# A Two-Helix Minibinder on Thiamine Phosphate Synthase

## The starting pose

The target was thiamine phosphate synthase from Porphyromonas, an enzyme that joins the two halves of thiamine phosphate. The chain shown may be one domain of it.

Target sequence: MKVIVLTPPTPFPSEREMIKEIIEEGIYRLHLRRPDWSEGETRAFLESFSADQLSRIVLHDHHQLSEEYPIGGVHFNRRHPFVRHYHLPCSISCHTLEEVQIYKPQVNYLFLSPIFDSISKEGYGSAFSLDELREAGDLIDQHVFALGGVSLDKLPLLRELSFGGVALLGDFWQHAATSHYIRNYL

The binder was a minibinder of 89 residues, with a flexible stretch leading into a short first helix and a long second one.

Starting design: VRRGAAAAAADDLDFESLDEDEQREYERYQRQIARQQEQQQQQKFASGGLSAEERRLFQRQQAAEFMRRGNEWYRRRRRERRRRRRRRR

A model of the two together, with the target as the first chain:
Amino acid sequence: MKVIVLTPPTPFPSEREMIKEIIEEGIYRLHLRRPDWSEGETRAFLESFSADQLSRIVLHDHHQLSEEYPIGGVHFNRRHPFVRHYHLPCSISCHTLEEVQIYKPQVNYLFLSPIFDSISKEGYGSAFSLDELREAGDLIDQHVFALGGVSLDKLPLLRELSFGGVALLGDFWQHAATSHYIRNYL
Amino acid sequence: VRRGAAAAAADDLDFESLDEDEQREYERYQRQIARQQEQQQQQKFASGGLSAEERRLFQRQQAAEFMRRGNEWYRRRRRERRRRRRRRR
């Protein structure tokens, strides 16, 4: 199962070192999500990495920096609506199975979220039931990553549902002090 | 932690699900935590005697705490939303 890690909401002093460690341990991609960062702050972050490490980093913001750095791709979401790129790997955030059907043939991979949110979204009624995910059939495959409420105890179910991987935020960073925590997912 | 349920929801914070006002509110809360942690770090490292490895461990512990507090904020906000809906007005 492939593993993606999103950056924590706020930077911390040893973050870059920790990101280098998990890239070396074999995560699929590091997703840099910093909506409040300037282009300059984002550029300064990218300067901390080798070309090999940059090839594993995906930009959520300041996509134009992909012309200056050999990054692993760009990610689309509500802040950055989908635009077809012919020369870059692309990913996108999806919140419904219909969006998965529309975007899966157009991107390299995508997030489906929130998967394990136990509290219904106000106005959506869109929390996925287990039955809905099982009935999705081949729509969920190696290109679809589960995001939202993912933890180690959820991995058997995600494999049963044929997810290609997981995208981690809370579970990973809440265990930042645990040595080699990411290996439990790899 | 909820008893007997895998609905621990320990990492149920999803930035894609927050609206713009909620994102700004969360970001203000984040900055407050970050300032507190910087002060704690200055106090901790001022005592001297910490190796580079010990400093990294402390910073990783702060990062983990930061995420736990963010999830607590998110859960509290969702509980407040539920209370407002139950009141019907």
């Amino acid at each position: 199962m492939k593993v993606i890690v999103l950056t924590p909401p706020t930077p911390f002093p040893s973050e870059r070192e920790m990101i280098k460690e998990i890239i070396e341990e074999g995560i699929y991609r590091l997703h840099l999500r910093r909506p409040d960062w300037s282009e300059g702050e984002t550029r300064a972050f990218l300067e901390s990495f080798s070309a090999d490490q940059l090839s594993r980093i995906v930009l959520h913001d300041h996509h134009q920096l992909s012309e200056e750095y050999p990054i692993g791709g760009v990610h689309f979401n509500r802040r950055h609506p989908f635009v077809r790129h012919y020369h870059l790997p692309c990913s996108i955030s999806c919140h419904t199975l219909e969006e998965v059907q529309i975007y899966k043939p157009q991107v390299n991979y995508l997030f489906l979220s929130p998967i394990f949110d136990s509290i219904s979204k106000e106005g959506y009624g869109s929390a996925f039931s287990l039955d809905e995910l099982r009935e999705a059939g081949d729509l969920i495959d190696q290109h679809v990553f589960a995001l939202g409420g993912v933890s180690l105890d959820k991995l058997p179910l995600l494999r049963e549902l044929s997810f290609g991987g997981v995208a981690l935020l809370g579970d990973f960073w809440q265990h930042a002090a645990t040595s080699h925590y990411i290996r439990n997912y790899l | 932690v909820r008893r007997g349920a895998a609905a621990a929801a320990a990492d149920d914070l999803d930035f894609e699900s927050l609206d713009e006002d909620e994102q700004r509110e969360y970001e203000r809360y984040q900055r407050q935590i970050a300032r507190q942690q910087e002060q704690q770090q200055q106090q901790k490292f001022a005592s001297g005697g910490l190796s580079a490895e010990e400093r990294r461990l402390f910073q990783r512990q702060q990062a983990a705490e930061f995420m736990r507090r963010g999830n607590e904020w998110y859960r509290r906000r969702r509980r407040e939303r539920r209370r407002r809906r139950r009141r019907r007005r």

Every structure and every binding outcome here was computed, and nothing was measured.

In the starting pose, the long helix carried most of the interface. Its Arg56 and Arg60 paired with the target's Glu17 and Glu21, Met67 packed against Pro9, Leu169, Trp173 and Gln174, and Arg78 formed a salt bridge with Asp117. In the loop before the first helix, Phe15 lay on the target's Pro9, Arg33 and Leu169. On the first helix, Glu27 sat near the target's Asp36, a like charge. This design was the first template.

## The long helix at Arg60 and Phe66

Trial 1 was the swap R60P, on the long helix. With it, the predicted affinity of the binder for the target fell sharply, and the template was kept. Arg60 had packed on the target's Met18, Ala176 and Ala177 and formed a salt bridge with Glu21. With Pro60, no reliable pose emerged. Proline lacks arginine's charge and tends to break helices, which probably explains the loss.

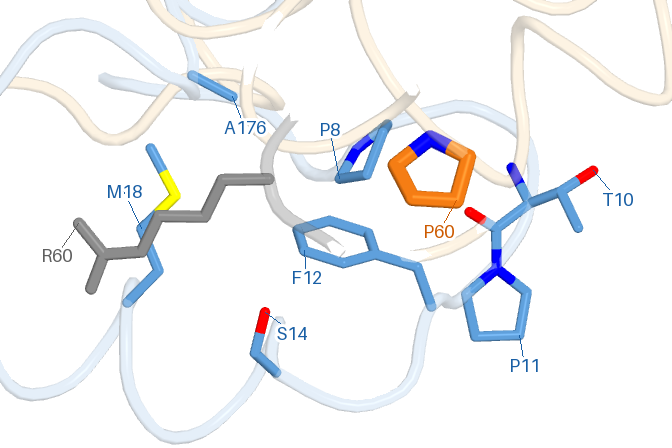
R60P, with the old side chain in gray, the new one in orange and the target's Pro8, Thr10, Pro11, Phe12, Ser14, Met18 and Ala176 in blue; the variant is laid onto the earlier design's pose. Dashes in these pictures mark polar contacts in a single prediction; some don't hold up in repeat predictions, and the text doesn't count them.

Trial 2 was the swap F66E, further along the same helix. Predicted change in binding: an increase, so F66E entered the template. Phe66 had packed on the target's Thr10; Glu66 still packed there and added a hydrogen bond to it. The pose shifted, and the binder's Arg56 now also touched Ser14. A polar side chain probably suits threonine better than an aromatic ring does.

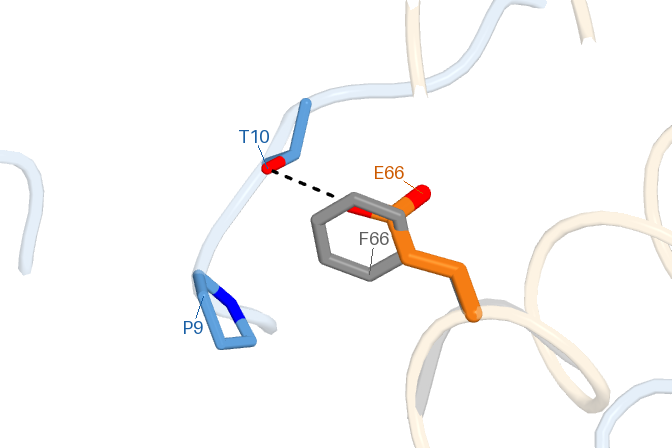
F66E beside the target's Pro9 and Thr10.

## The loop before the first helix

Trial 3 was the swap L13S, in the loop. Once it was made, binding was predicted to be poorer, and the template stood. Leu13 had only grazed the target's Leu169, whereas the side chain of Ser13 formed a hydrogen bond to the backbone of Gly149. The pose shifted, and Arg56 no longer packed on Glu17. The new bond apparently did not repay the loss of a greasy side chain.

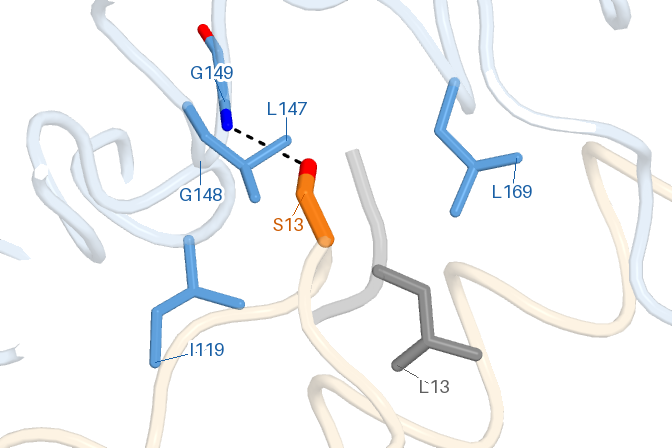
L13S near the target's Ile119, Leu147, Gly148, Gly149 and Leu169.

Trial 4 was the swap E16D, in the same loop. With it, the predicted affinity for the target rose, and E16D was carried forward. Glu16 had packed on and hydrogen-bonded to the target's Asn77. In a shifted pose, Asp16 formed a salt bridge with Arg79, and its backbone made a hydrogen bond to Arg78. Pairing the acid with a basic residue is the likely benefit.

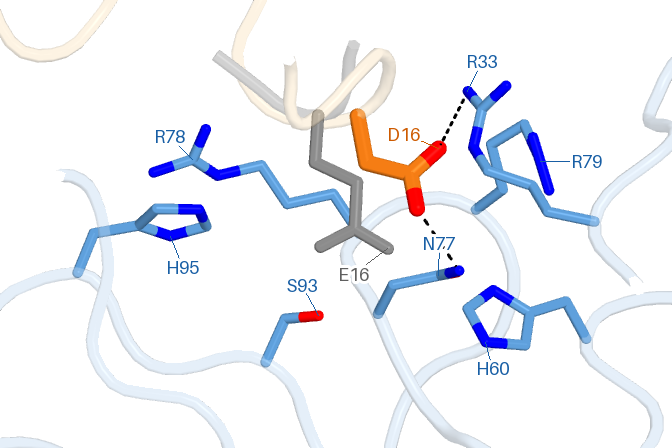
E16D among the target's Arg33, His60, Asn77, Arg78, Arg79, Ser93 and His95.

## Along both helices, from Gln59 to Gln30

Trial 5 was the swap Q59A, on the long helix. Predicted change in binding: a decrease, and the template was unchanged. Both Gln59 and Ala59 packed on the target's Pro13. As the pose shifted, however, Asp16 lost its backbone hydrogen bond to Arg78, and Arg60 lost a salt bridge with Glu17. Alanine's smaller side chain probably covered less of the proline.

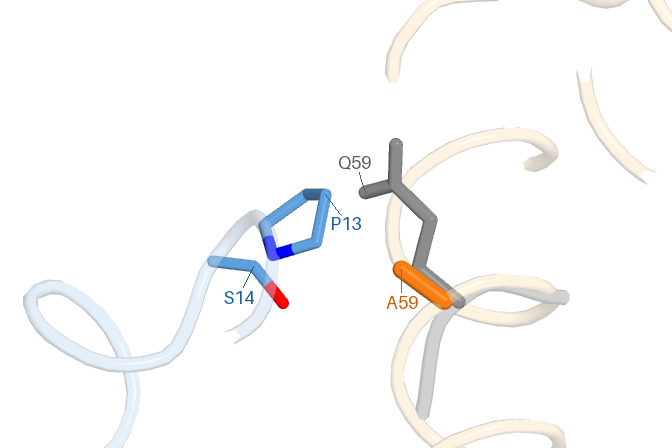
Q59A beside the target's Pro13 and Ser14.

Trial 6 was the swap R86D, near the far end of the long helix. Once it was made, binding was predicted to be comparable, and the template stayed in place. Arg86 had packed on the target's Tyr124, while Asp86 hardly met it. That contact seems to have contributed little.

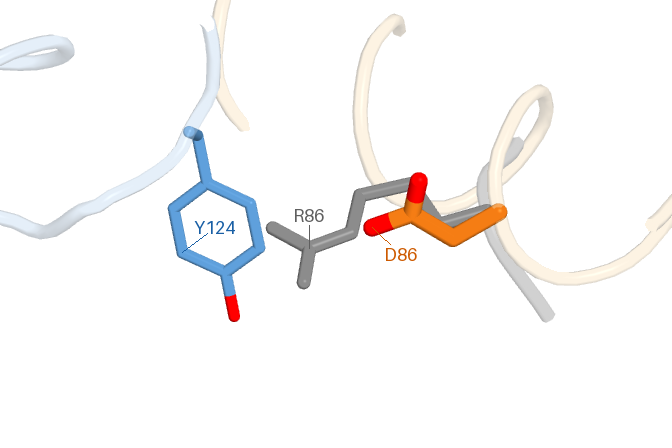
R86D beside the target's Tyr124.

Trial 7 was the swap Q30R, on the first helix. With it, the predicted affinity for the target stayed about where it was, and the template was retained. Gln30 had made only light contact with the target's Pro9 and Thr10. Arg30 packed on both, hydrogen-bonded to Thr10 and formed a salt bridge with Asp36. The contacts do not explain why these additions brought no predicted gain.

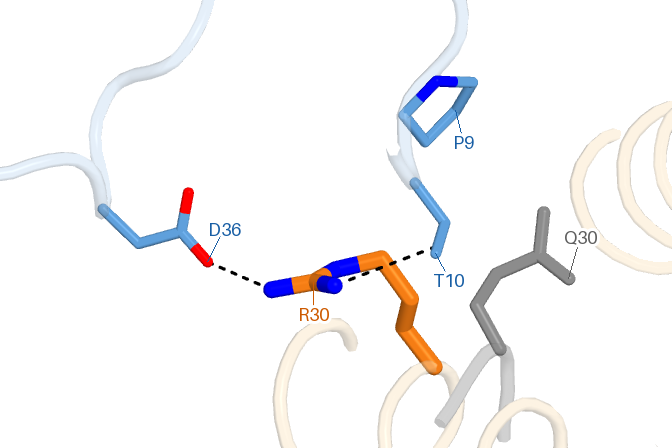
Q30R near the target's Pro9, Thr10 and Asp36.

## Leu13, Ala64 and Phe15

Trial 8 was the swap L13G, in the loop. Predicted change in binding: a decrease, so Leu13 remained in the template. Gly13 left only a faint contact with the target's Leu147 in place of the one with Leu169. In the shifted pose, Asp11 packed on Asn77 and Asp12 formed a salt bridge with Arg33. Like serine before it, glycine removed leucine's nonpolar side chain, the probable reason for the drop.

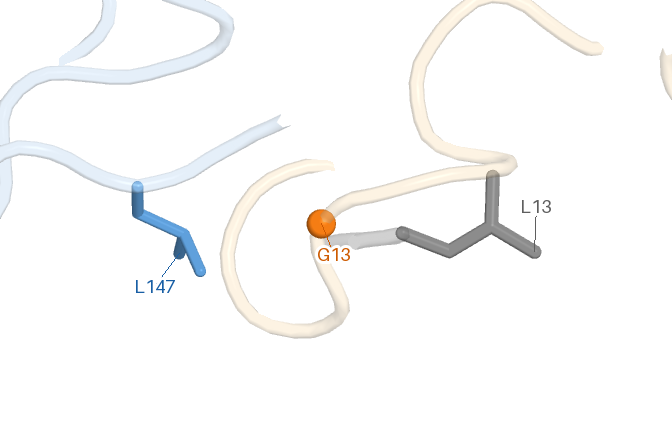
L13G beside the target's Leu147.

Trial 9 combined two swaps on the long helix, A64L and R82F. Once both were made, binding was predicted to be much poorer, and the template was kept. Ala64 had packed on the target's Gln174 and Arg82 on Ile119; with Leu64 and Phe82, no dependable pose was found. The larger side chain at 64 may have been too bulky, but the pair cannot show which swap did the harm.

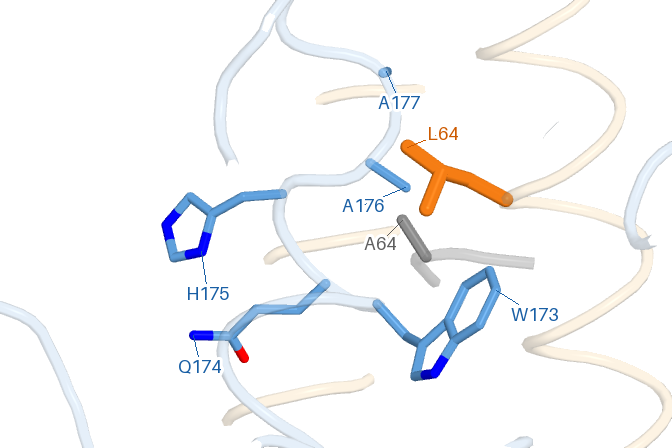
A64L near the target's Trp173, Gln174, His175, Ala176 and Ala177.

Trial 10 was the swap F15L, in the loop. With it, the predicted affinity for the target was about the same, and the template kept Phe15. Phe15 had packed on the target's Arg33; Leu15 reached Pro9, Arg33 and Leu169 in a shifted pose. Asp14 also gained a hydrogen bond to Ser113. Both side chains are nonpolar, which may be why one stood in for the other.

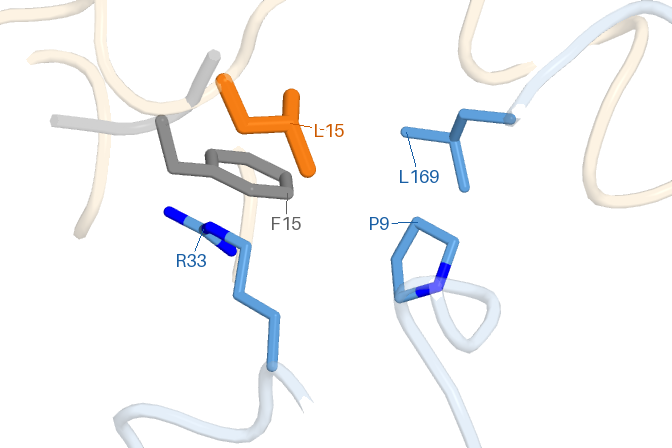
F15L near the target's Pro9, Arg33 and Leu169.

## The N-terminal tail and the middle of the long helix

Trial 11 was the swap G4L, in the tail. Predicted change in binding: none of note, and the template stood. Neither Gly4 nor Leu4 held a steady contact with the target, which probably accounts for the result. The pose did shift, bringing Gln30 onto Pro9 and Met67 onto Pro8.

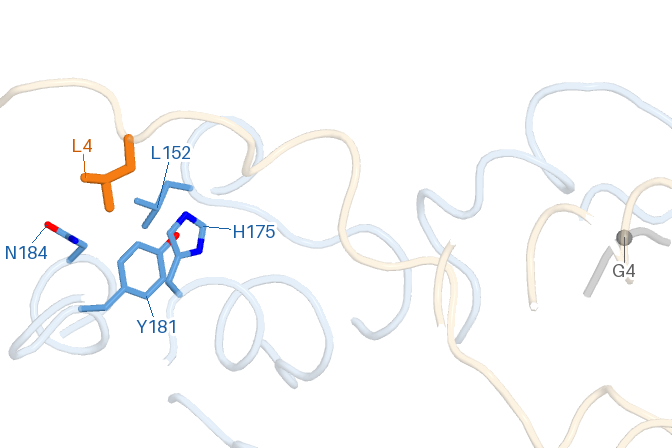
G4L near the target's Leu152, His175, Tyr181 and Asn184, with the old binder laid onto the new pose.

Trial 12 combined G4S in the tail with M67I on the long helix. Once both were made, binding was predicted to be much poorer, and the template was unchanged. Residue 4 again lacked steady contact. Ile67 kept the target's Pro9, Gly170, Trp173 and Gln174 but lost Leu169, and Arg60 lost its salt bridge with Glu17. Isoleucine's shorter reach may have mattered, though the swaps were not separated.

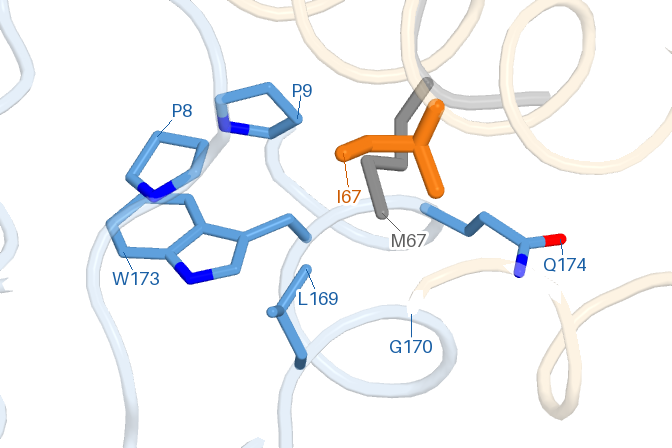
M67I near the target's Pro8, Pro9, Leu169, Gly170, Trp173 and Gln174.

Trial 13 combined A8S in the tail with A64K on the long helix. With both, the predicted affinity for the target fell sharply, and the template was retained. Ala8 had brushed the target's Phe116 and Ser118, and Ala64 had packed on Gln174. The altered binder gave no trustworthy pose. Lysine's length and charge may have suited position 64 badly, but A8S was present too.

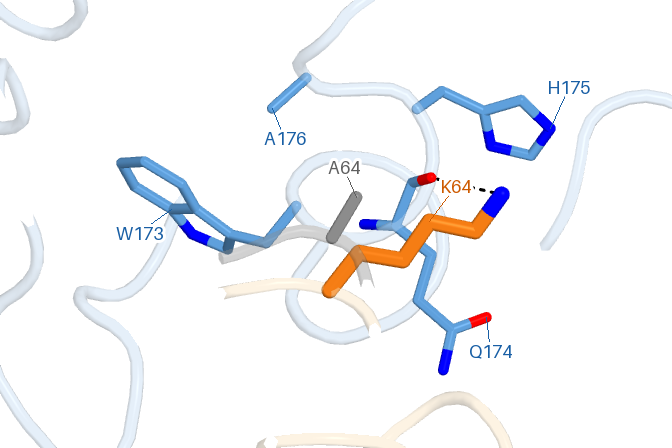
A64K near the target's Trp173, Gln174, His175 and Ala176.

Trial 14 was the swap N71Q, on the long helix. Predicted change in binding: none of note, so Asn71 stayed in the template. Asn71 had lightly touched the target's Gly170 and Gln174; Gln71 hydrogen-bonded to Gln174. In the shifted pose, Asp14 gained a hydrogen bond to Ser113, but Asp16 lost its backbone one to Arg78. Such gains and losses may have roughly cancelled.

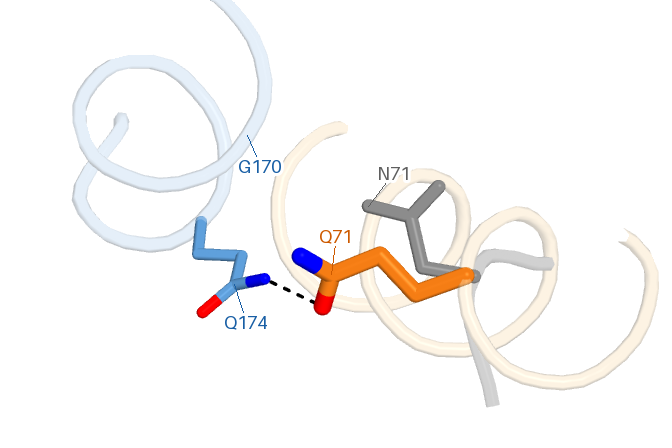
N71Q beside the target's Gly170 and Gln174.

## Ser17, Glu66 and Asp11

Trial 15 was the swap S17L, at the end of the loop. Once it was made, binding was predicted to be better, and S17L joined the template. Ser17 had scarcely met the target's Arg78, whereas Leu17 packed on His95 and Pro114. In the shifted pose, Asp14 hydrogen-bonded to Ser113 and Asp16 packed on His95. A nonpolar side chain against proline is the likely advantage.

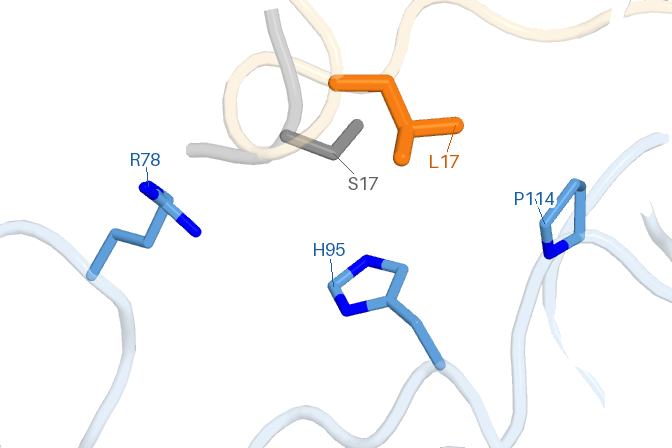
S17L near the target's Arg78, His95 and Pro114.

Trial 16 was the swap E66F, on the long helix, restoring the original residue. With it, the predicted affinity for the target fell, and the template kept Glu66. Both side chains packed on the target's Thr10. Phe15 gained Pro9, but Leu13 lost it, and Asp14 lost a hydrogen bond to His95. This agrees with the earlier inference that a polar side chain suits Thr10 better.

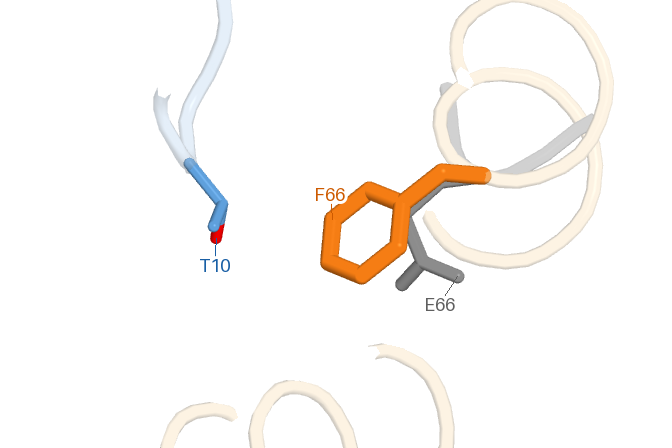
E66F beside the target's Thr10.

Trial 17 was the swap D11Y, in the loop. Predicted change in binding: a large decrease, and the template stood. Asp11 had lain near the like-charged Asp117 of the target, yet its side chain hydrogen-bonded to both the backbone and side chain of Ser118. With Tyr11, no convincing pose remained. Tyrosine's much larger ring probably could not replace the small acid.

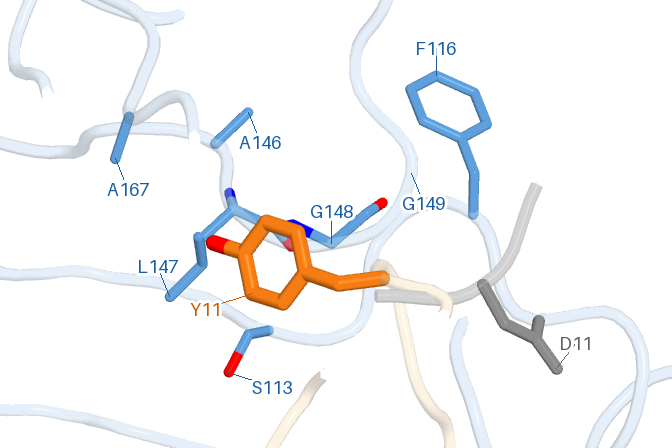
D11Y near the target's Ser113, Phe116, Ala146, Leu147, Gly148, Gly149 and Ala167, with the variant laid onto the earlier design's pose.

## The first residue and the first helix

Trial 18 combined V1L at the start of the chain with E27F on the first helix. Once both were made, binding was predicted to be better, and the pair entered the template. Residue 1 had no steady target contact before or after. Glu27 had none either, but Phe27 packed on the target's Pro35 and Asp36. Phe15 also gained Pro35, and Leu13 a backbone hydrogen bond to Arg33. The aromatic ring on proline is a plausible source of the gain, though neither swap was tested alone.

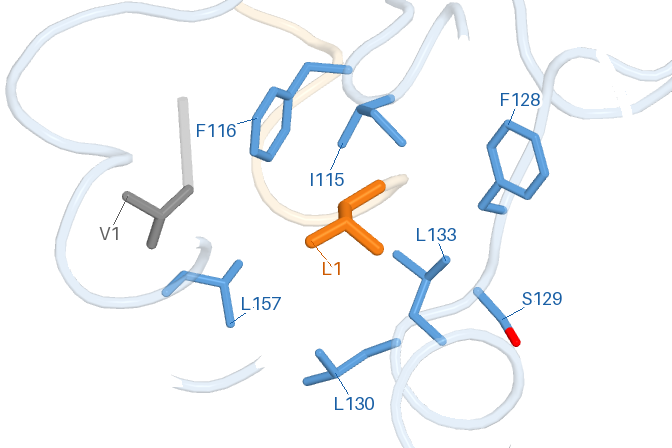
V1L near the target's Ile115, Phe116, Phe128, Ser129, Leu130, Leu133 and Leu157, with the old binder laid onto the new pose.

## The overall best design

The template after the last trial was the overall best, with predicted binding far better than the start. It carried V1L, E16D, S17L, E27F and F66E.

Final design: LRRGAAAAAADDLDFDLLDEDEQREYFRYQRQIARQQEQQQQQKFASGGLSAEERRLFQRQQAAEEMRRGNEWYRRRRRERRRRRRRRR

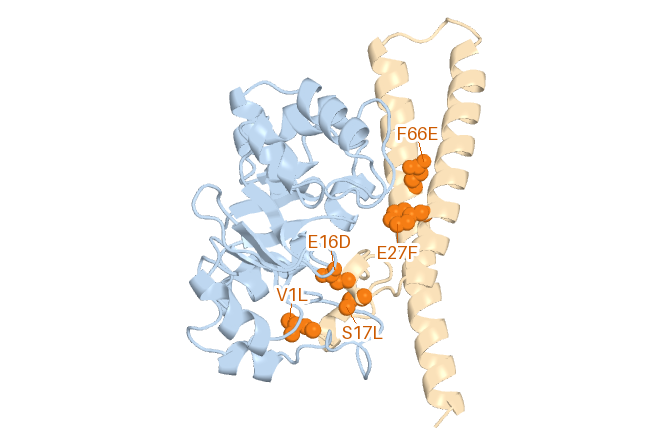
The whole final complex, with the target in pale blue, the binder in pale orange and the side chains that differ from the start as orange spheres.

## What this target wants from a binder

The predictions favored a long helix with arginines at 56, 60 and 78, facing the target's Glu17, Glu21 and Asp117. Proline at 60 was strongly disfavored. Glutamine at 59 was preferred to alanine against Pro13, and glutamate at 66 to phenylalanine beside Thr10. Met67 covered a broad patch around Trp173 and is best kept, as is the small Ala64, although their replacements were tried only in pairs.

In the loop, the predictions favored small acids at 11 and 16, near Ser118 and the arginines at 78 and 79, and leucines at 13 and 17. Tyrosine at 11 was strongly disfavored, and serine or glycine at 13 was a poorer choice. Position 15 accepted either phenylalanine or leucine. On the first helix, phenylalanine at 27 looked promising against Pro35, with its share of the gain still unsettled.

The single swaps tried at 4, 30, 71 and 86 changed little. Extra contacts at 30 and 71 brought no predicted gain, a reminder that a longer list of contacts need not mean a better binder.